# Nanobody substitutions at the PqqD interface

The target was the pyrroloquinoline quinone biosynthesis peptide chaperone PqqD from Actinomycetes.

Target sequence: MERPVLGRGVRLIYDKTRQTHVVLHPEGVLVPNRTAVSVLELCDGVTTVPGIAEALGATYAGVREEEVGAVLARLAENGVVRWT

Starting nanobody, numbered sequentially along the chain: QVQLQESGGGLVQAGGSLRLSCAASGTLLSLPIVGWYRQAPGKERELVAGIYPSGVTRYADSVKSRFTISRDNAKNTVYLQMNSLKPEDTAVYYCAAKEDVSSRELYWGQGTQVTVSS

Computed backbone of the complex, before any changes:
């Protein structure tokens, strides 16, 4: 099973000036949407994709593993996430 | 520097309830990930519940449906509502915080004793 982690040199932090989370990336700063923030917070290199979906499902209705996987695939494409 | 202060522990009979509080003070760059951990004598410290800046929560299987973690960001305080307590919940309860998912360092409180008598 795949276990996502933030990409090398990538940080997810709350920017008090923008009053939102930002992704600090070696190539710049990205402002993720709310869904991406929720997924990225769980990218600890230990939690599997099904585990992330389960954790999100405890808080949000209608969370499906396929949708979480699609978000992660897009984040990985941009170097924000990597697989371990 | 982040300082964490737990409160709300004590002695309670089985089936009873307690509410633990973890008040945070100091300077944070981000809203932290906060967890409640517990350690019984002779056992390893274990994660009981966690809450993320987005509001996502996670629970150990042993406490699901009985414990509820919540956060009041205005007060910089995280709570653990513990219902239907069992003698096996007896432990020192610690809150811990990390600044973000990539952080390796946890900031720990001093702990609060919870004792559940049968």
């Amino acid at each position: 099973m795949e276990r996502p982690v933030l990409g090398r040199g990538v940080r997810l932090i709350y920017d008090k000036t923008r009053q939102t989370h930002v992704v600090l990336h070696p190539e710049g700063v990205l402002v993720p949407n709310r869904t991406a923030v929720s997924v990225l917070e769980l990218c600890d290199g230990v939690t599997t994709v099904p585990g992330i979906a389960e954790a999100l499902g405890a808080t949000y209705a209608g969370v499906r593993e396929e949708e979480v996987g699609a978000v992660l695939a897009r984040l990985a494409e941009n170097g924000v996430v990597r697989w371990t | 520097q982040v300082q964490l202060q737990e409160s709300g522990g004590g002695l309670v009979q089985a089936g009873g309830s307690l509410r633990l509080s973890c008040a945070a003070s100091g300077t944070l760059l981000s809203l932290p990930i906060v967890g409640w951990y517990r350690q019984a004598p002779g056992k390893e410290r274990e994660l009981v519940a966690g809450i993320y800046p987005s509001g996502v929560t996670r629970y150990a299987d042993s406490v699901k449906s009985r414990f509820t973690i919540s956060r009041d960001n205005a007060k910089n305080t995280v709570y653990l509502q513990m219902n239907s307590l069992k003698p096996e919940d007896t432990a020192v309860y610690y809150c811990a915080a990390k600044e973000d998912v990539s952080s390796r360092e946890l900031y720990w409180g001093q702990g609060t004793q919870v004792t559940v008598s049968s």

All structures and changes in binding were computed, not measured.

## Positions across the three CDRs

Step 1 was T57K+L106T. Thr57 in CDR2 hydrogen-bonded through its backbone to target Thr59, while Leu106 in CDR3 had no lasting contact. The pair was predicted to improve binding and was kept. Lys57 retained the bond, which needs no particular side chain, and Thr106 stayed clear of the target, so the contacts did not explain the gain.

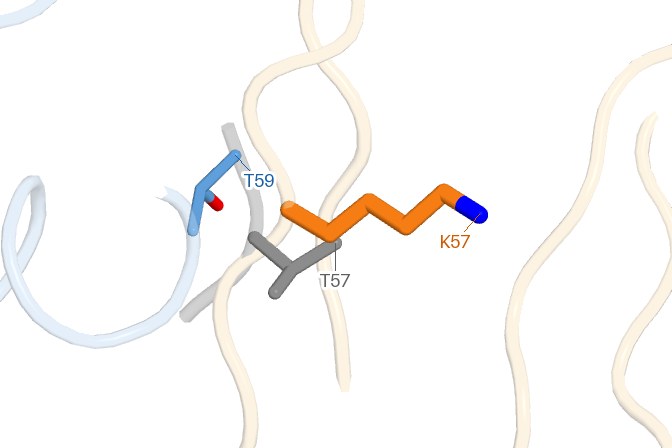
T57K beside target Thr59, with the old side chain gray, the new one orange and target residues blue. Throughout, dashed lines are the polar contacts of just the one model drawn; only those that persist from model to model count as bonds in the text.

Step 2 introduced P32W+D100N. Pro32 in CDR1 made no steady contact, and Asp100 in CDR3 formed a salt bridge with target Arg11. The result was superior by the score and was carried forward. Trp32 also made no steady contact, Asn100 only grazed target Arg11 and Leu12, and binder Val101 gained packing against target Cys43. The salt bridge was apparently dispensable, though neither substitution could be credited alone.

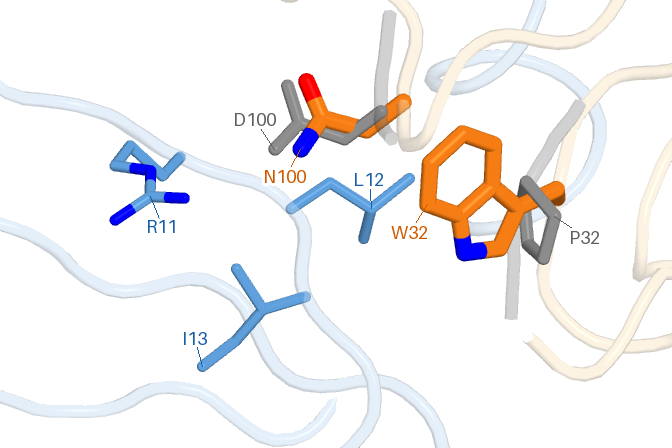
P32W+D100N with target Arg11, Leu12 and Ile13.

In step 3, P53L+S102N replaced a CDR2 proline that brushed target His21 and Glu41 and a CDR3 serine that brushed target Leu6 and Val10. It was expected to hurt binding greatly and was dropped. No reliable pose emerged, perhaps because these sites had little room for larger side chains.

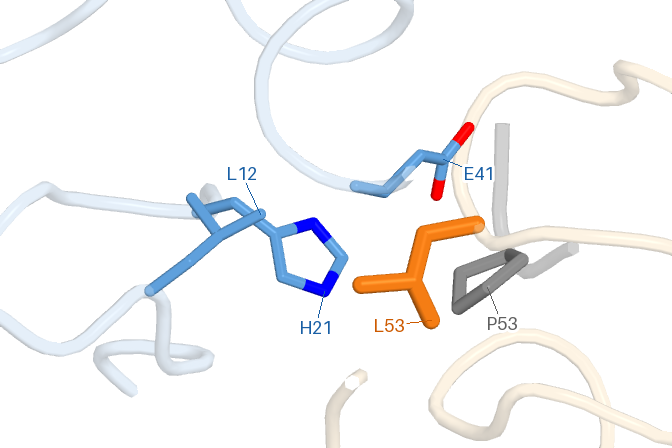
P53L with target Leu12, His21 and Glu41.

Step 4 combined L31I+V101Y. Leu31 in CDR1 rested on target Tyr14, and Val101 on target Leu6, Glu41, Cys43 and Asp44. By the model, this variant was far less likely to bind, and it was discarded. It could not be placed with confidence. Tyrosine may have overfilled the valine's site, although Ile31 could also have contributed.

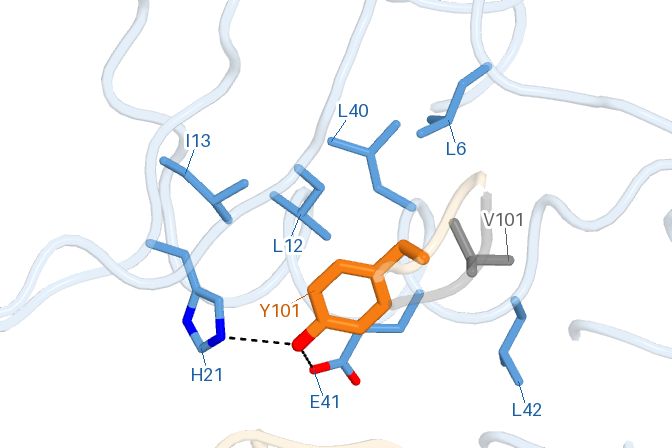
V101Y with target residues including Leu6, Leu40, Glu41 and Leu42.

## CDR2 and CDR1 around target Glu41 and Tyr14

Step 5, L31F+Y52W, enlarged both the leucine on target Tyr14 and a CDR2 tyrosine lying against the helical target residues Glu41 and Leu42. The change was computed to be strongly unfavorable and was rejected. Both new rings kept those partners, and Trp52 added a hydrogen bond to the Glu41 backbone, so the contacts alone did not account for the decline.

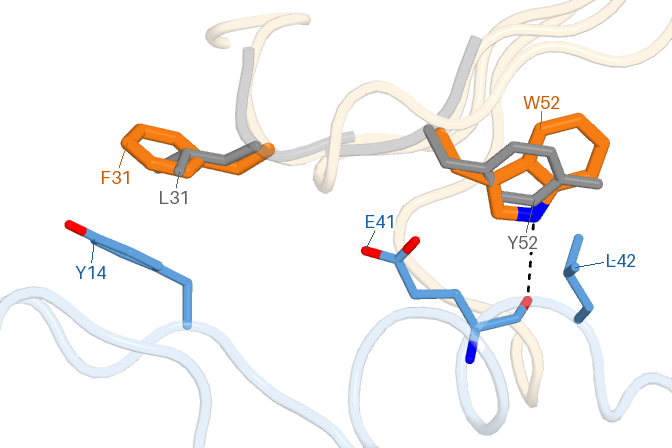
L31F+Y52W with target Tyr14, Glu41 and Leu42.

Step 6 was Y52W+R58W. Tyr52 covered target Glu41 and Leu42, while Arg58 in CDR2 hydrogen-bonded to target Thr47 and leaned on target Ala55. The variant was far inferior by the score and was set aside. Its pose was uncertain; the rigid indoles may have been too bulky for this helical surface.

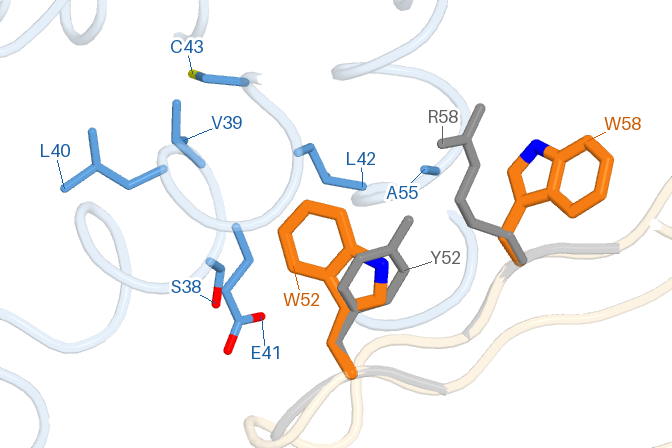
Y52W+R58W laid onto the earlier pose, with target residues including Glu41, Leu42 and Ala55.

Step 7 applied P53K+S54K in CDR2. Pro53 lightly touched target His21 and Glu41, and Ser54 hydrogen-bonded to Glu41 through both backbone and side chain. The pair was predicted to impair binding severely and was not kept. No dependable pose was found. Although lysine complements glutamate in charge, the turn probably needed proline's rigidity or serine's short reach.

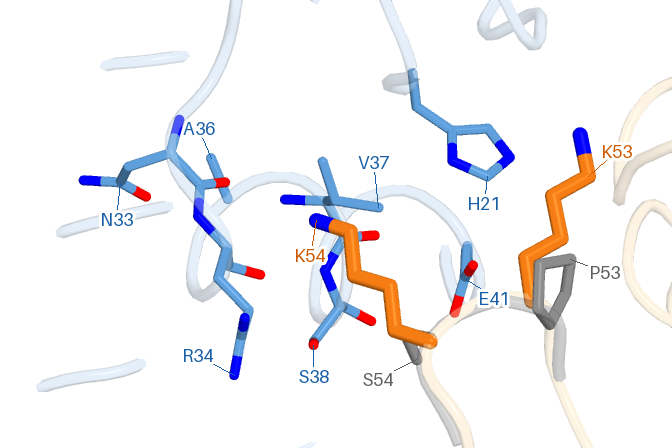
P53K+S54K laid onto the earlier pose, with target residues including His21, Ser38 and Glu41.

Step 8 made S30R+K57I. Ser30 in CDR1 by then had no persistent contact, and Lys57 held the backbone bond to target Thr59. The change was expected to help, and the variant became the best design so far. Arg30 skimmed target Tyr14, Ile57 preserved the bond, and binder Val56 gained packing on target Leu42. That hydrophobic contact may have contributed, but neither substitution was tested alone.

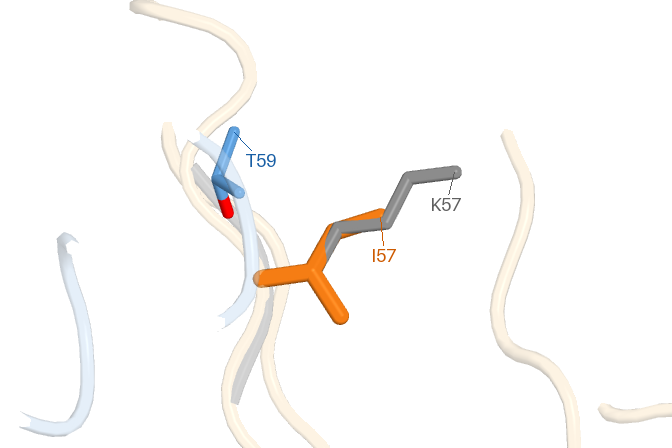
K57I beside target Thr59.

In step 9, Y52L+G55A altered the tyrosine on target Glu41 and Leu42 and a CDR2 glycine just touching target Thr59. It was computed to be highly unfavorable and was dropped. The new residues kept the same partners, but binder Val56 lost target Leu42, and framework Asp61 no longer lay near the like-charged target Glu54. Losing the ring or glycine's backbone freedom may have shifted the loop.

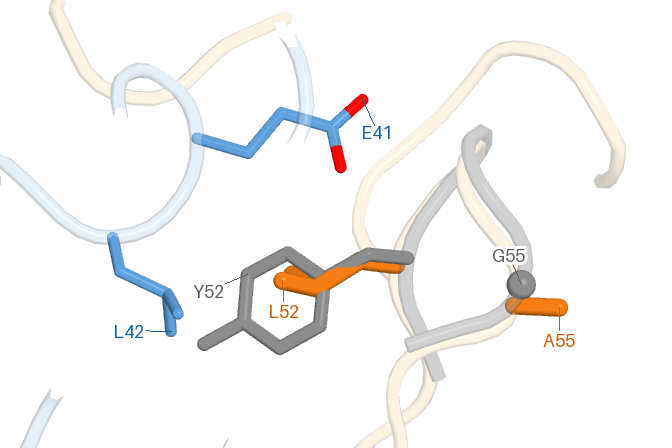
Y52L+G55A with target Glu41 and Leu42.

## CDR2 along the target helices, with neighboring loops

Step 10 paired L31I+R58H. Leu31 contacted target Tyr14, and Arg58 reached target Thr47 and Ala55. The model rated the variant much less likely to bind, and it was rejected. Ile31 still met Tyr14, but His58 had no steady partner. Binder Val56 left target Leu42, and target Glu54 lost both its salt bridge with framework Lys64 and its proximity to binder Asp61. Histidine may have been too short to hold this edge.

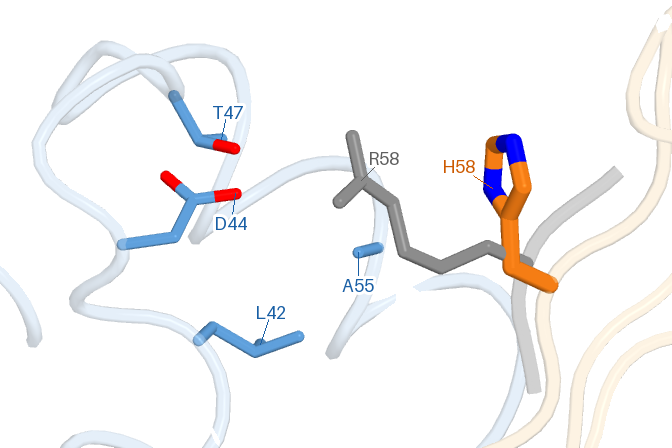
R58H with target Leu42, Asp44, Thr47 and Ala55.

Step 11 was I33M+R58Q, changing a CDR1 isoleucine that grazed target Glu41 and the arginine on target Thr47 and Ala55. It was inferior by the score and was not retained. Met33 packed against Glu41, while Gln58 kept arginine's partners and added target Leu42. Binder Ser54 and Val56 made new contacts with target Ser38, and Asn100 bonded to the target Leu12 backbone. However, Val56 lost target Tyr60 and Ile57 lost its bond to target Thr59, which may have outweighed those gains.

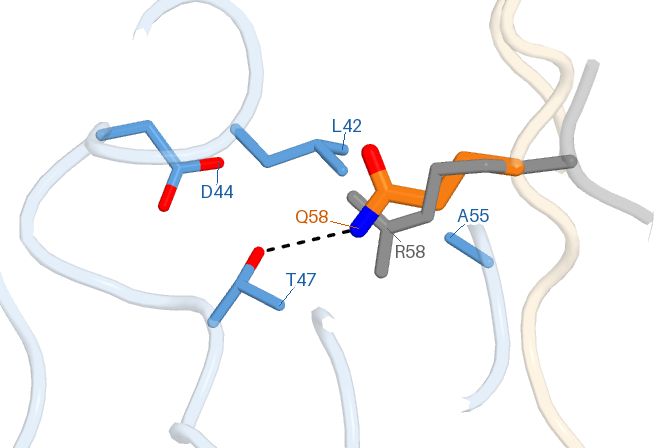
R58Q with target Leu42, Asp44, Thr47 and Ala55.

Step 12 introduced V56Q+S102I. Val56 sat against target Leu42 and Tyr60, and Ser102 lay at the margin of target Leu6 and Val10. The pair was expected to hurt considerably and was discarded. The pose was unresolved. A polar amide plausibly suited the hydrophobic patch poorly, and isoleucine may have crowded position 102.

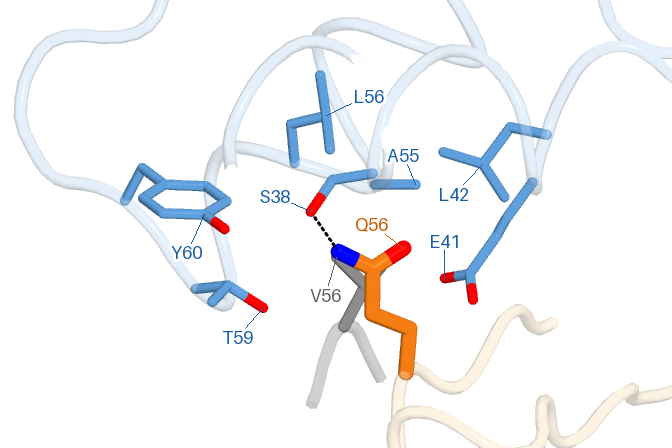
V56Q with target residues including Leu42, Leu56 and Tyr60.

Step 13 combined Y52F+P53L. Tyr52 lay on target Glu41 and Leu42, and Pro53 now packed against target His21. Binding was predicted to be greatly impaired, and the variant was dropped. Again there was no trustworthy pose. Since phenylalanine removed only a hydroxyl, the lost proline was a plausible cause, though every Tyr52 variant had also fared badly.

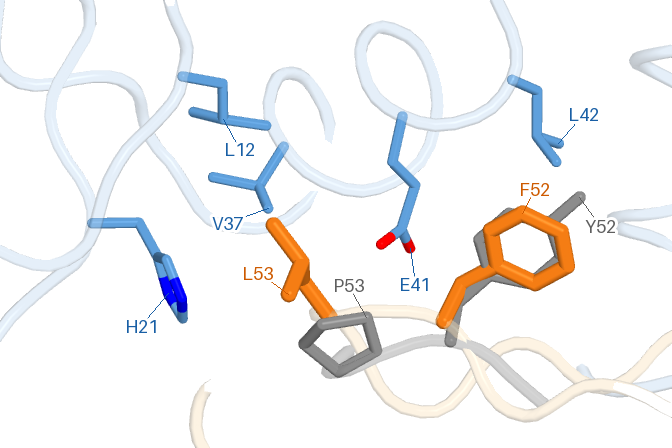
Y52F+P53L with target residues including His21, Glu41 and Leu42.

## CDR1 and CDR3 near the target strands

Step 14, L31F+I33Y, replaced the leucine on target Tyr14 and the isoleucine just reaching target Glu41. It was far inferior by the score and was set aside. Phe31 stayed on Tyr14, Tyr33 made no lasting contact, and binder Ser54 lost its packing on target Ser38. The larger rings may have disturbed the neighboring CDR2.

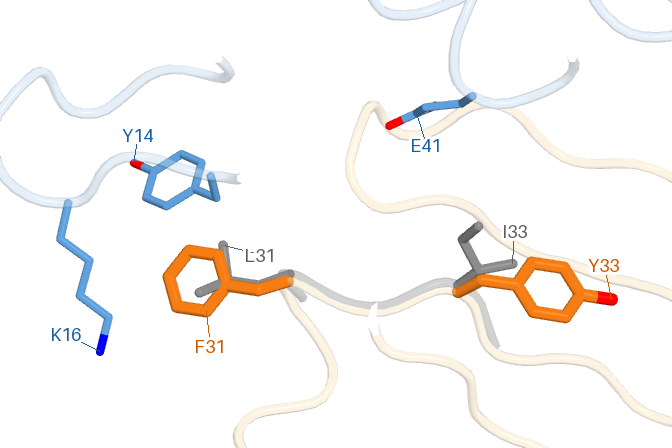
L31F+I33Y with target Tyr14, Lys16 and Glu41.

Step 15 used L31F+I33P at the same sites, facing target Tyr14 and Glu41. This was computed to be very unfavorable and was rejected. Phe31 reached target Lys16 as well as Tyr14, but Pro33 had no steady partner. Binder Val56 traded target Leu42 for Ser38 and Leu56, while binder Ser54 and Arg58 lost their packing on target Ser38 and Ala55, respectively. CDR1 changes thus appeared to affect how CDR2 was seated.

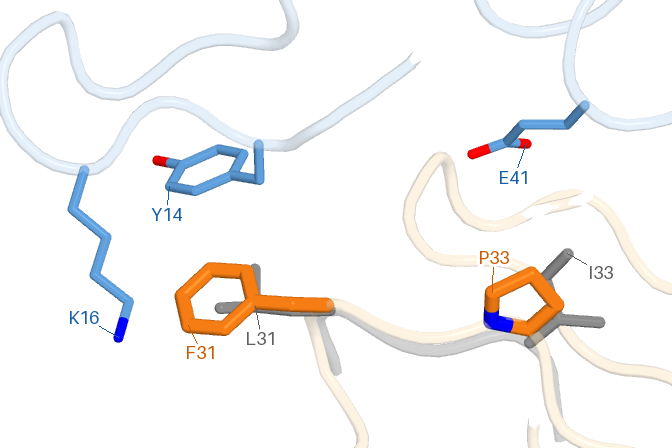
L31F+I33P with target Tyr14, Lys16 and Glu41.

Step 16 was R30L+N100V. Arg30 brushed target Tyr14, and Asn100 brushed target Arg11, Leu12 and Ile13. The variant was less likely to bind, by the model, and was not kept. It adopted a different pose, with Leu30 on target Arg74 and Val100 against target Thr35 and Glu67, bonding through its backbone to Thr35. The added hydrophobic groups may have favored another surface.

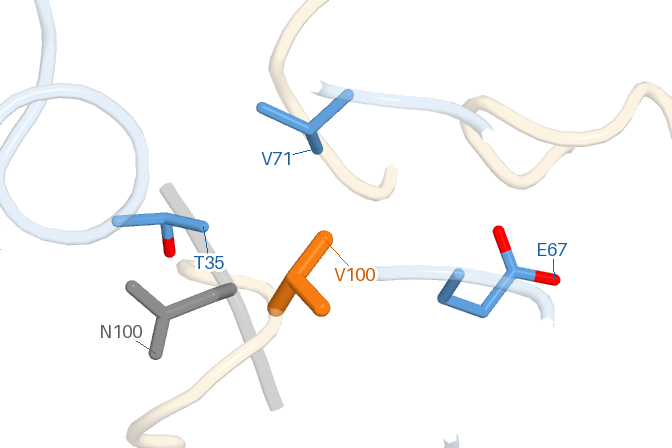
N100V with target Thr35, Glu67 and Val71, the old binder laid onto the new pose.

## The interface as a whole

The best design came from step 8 and carried S30R+P32W+T57I+D100N+L106T. It was predicted to bind far better than the starting nanobody, with a confidently modelled interface.

Final sequence: QVQLQESGGGLVQAGGSLRLSCAASGTLLRLWIVGWYRQAPGKERELVAGIYPSGVIRYADSVKSRFTISRDNAKNTVYLQMNSLKPEDTAVYYCAAKENVSSRETYWGQGTQVTVSS

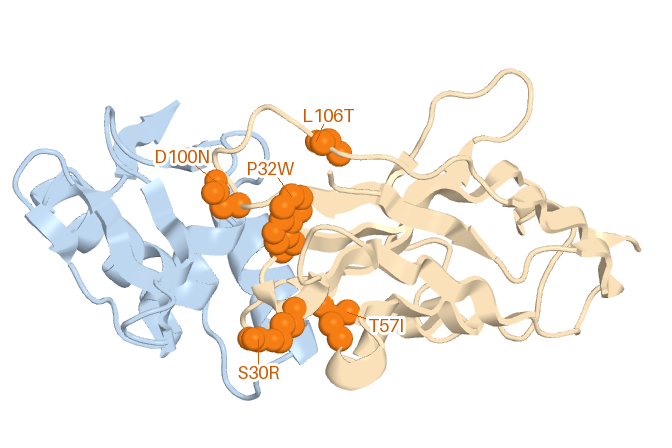
The final complex, with the target pale blue, the binder pale orange and side chains that differ from the start as orange spheres.

The predictions favored keeping CDR2 seated on the target helices: aromatic Tyr52 on target Glu41 and Leu42, rigid Pro53 on target His21, small polar Ser54 bonded to target Glu41, and hydrophobic Val56 on target Leu42 and Tyr60. Binder position 57 bonded to target Thr59 through its backbone and accepted varied side chains. Long, polar Arg58 reached target Thr47 and Ala55, and framework Lys64 paired with target Glu54. Outside CDR2, the favored residues were aliphatic Leu31 on target Tyr14 and compact Val101 against target Leu6, Glu41, Cys43 and Asp44.

Predicted gains came from peripheral or backbone-bonded positions and did not require the salt bridge to target Arg11. The predictions argued against added bulk at binder positions 52 to 55, 101 and 102, replacing Leu31, Ile33, Tyr52, Val56 or Arg58, and making positions 30 and 100 hydrophobic together. Because all substitutions were paired, these single-position preferences remained inferences.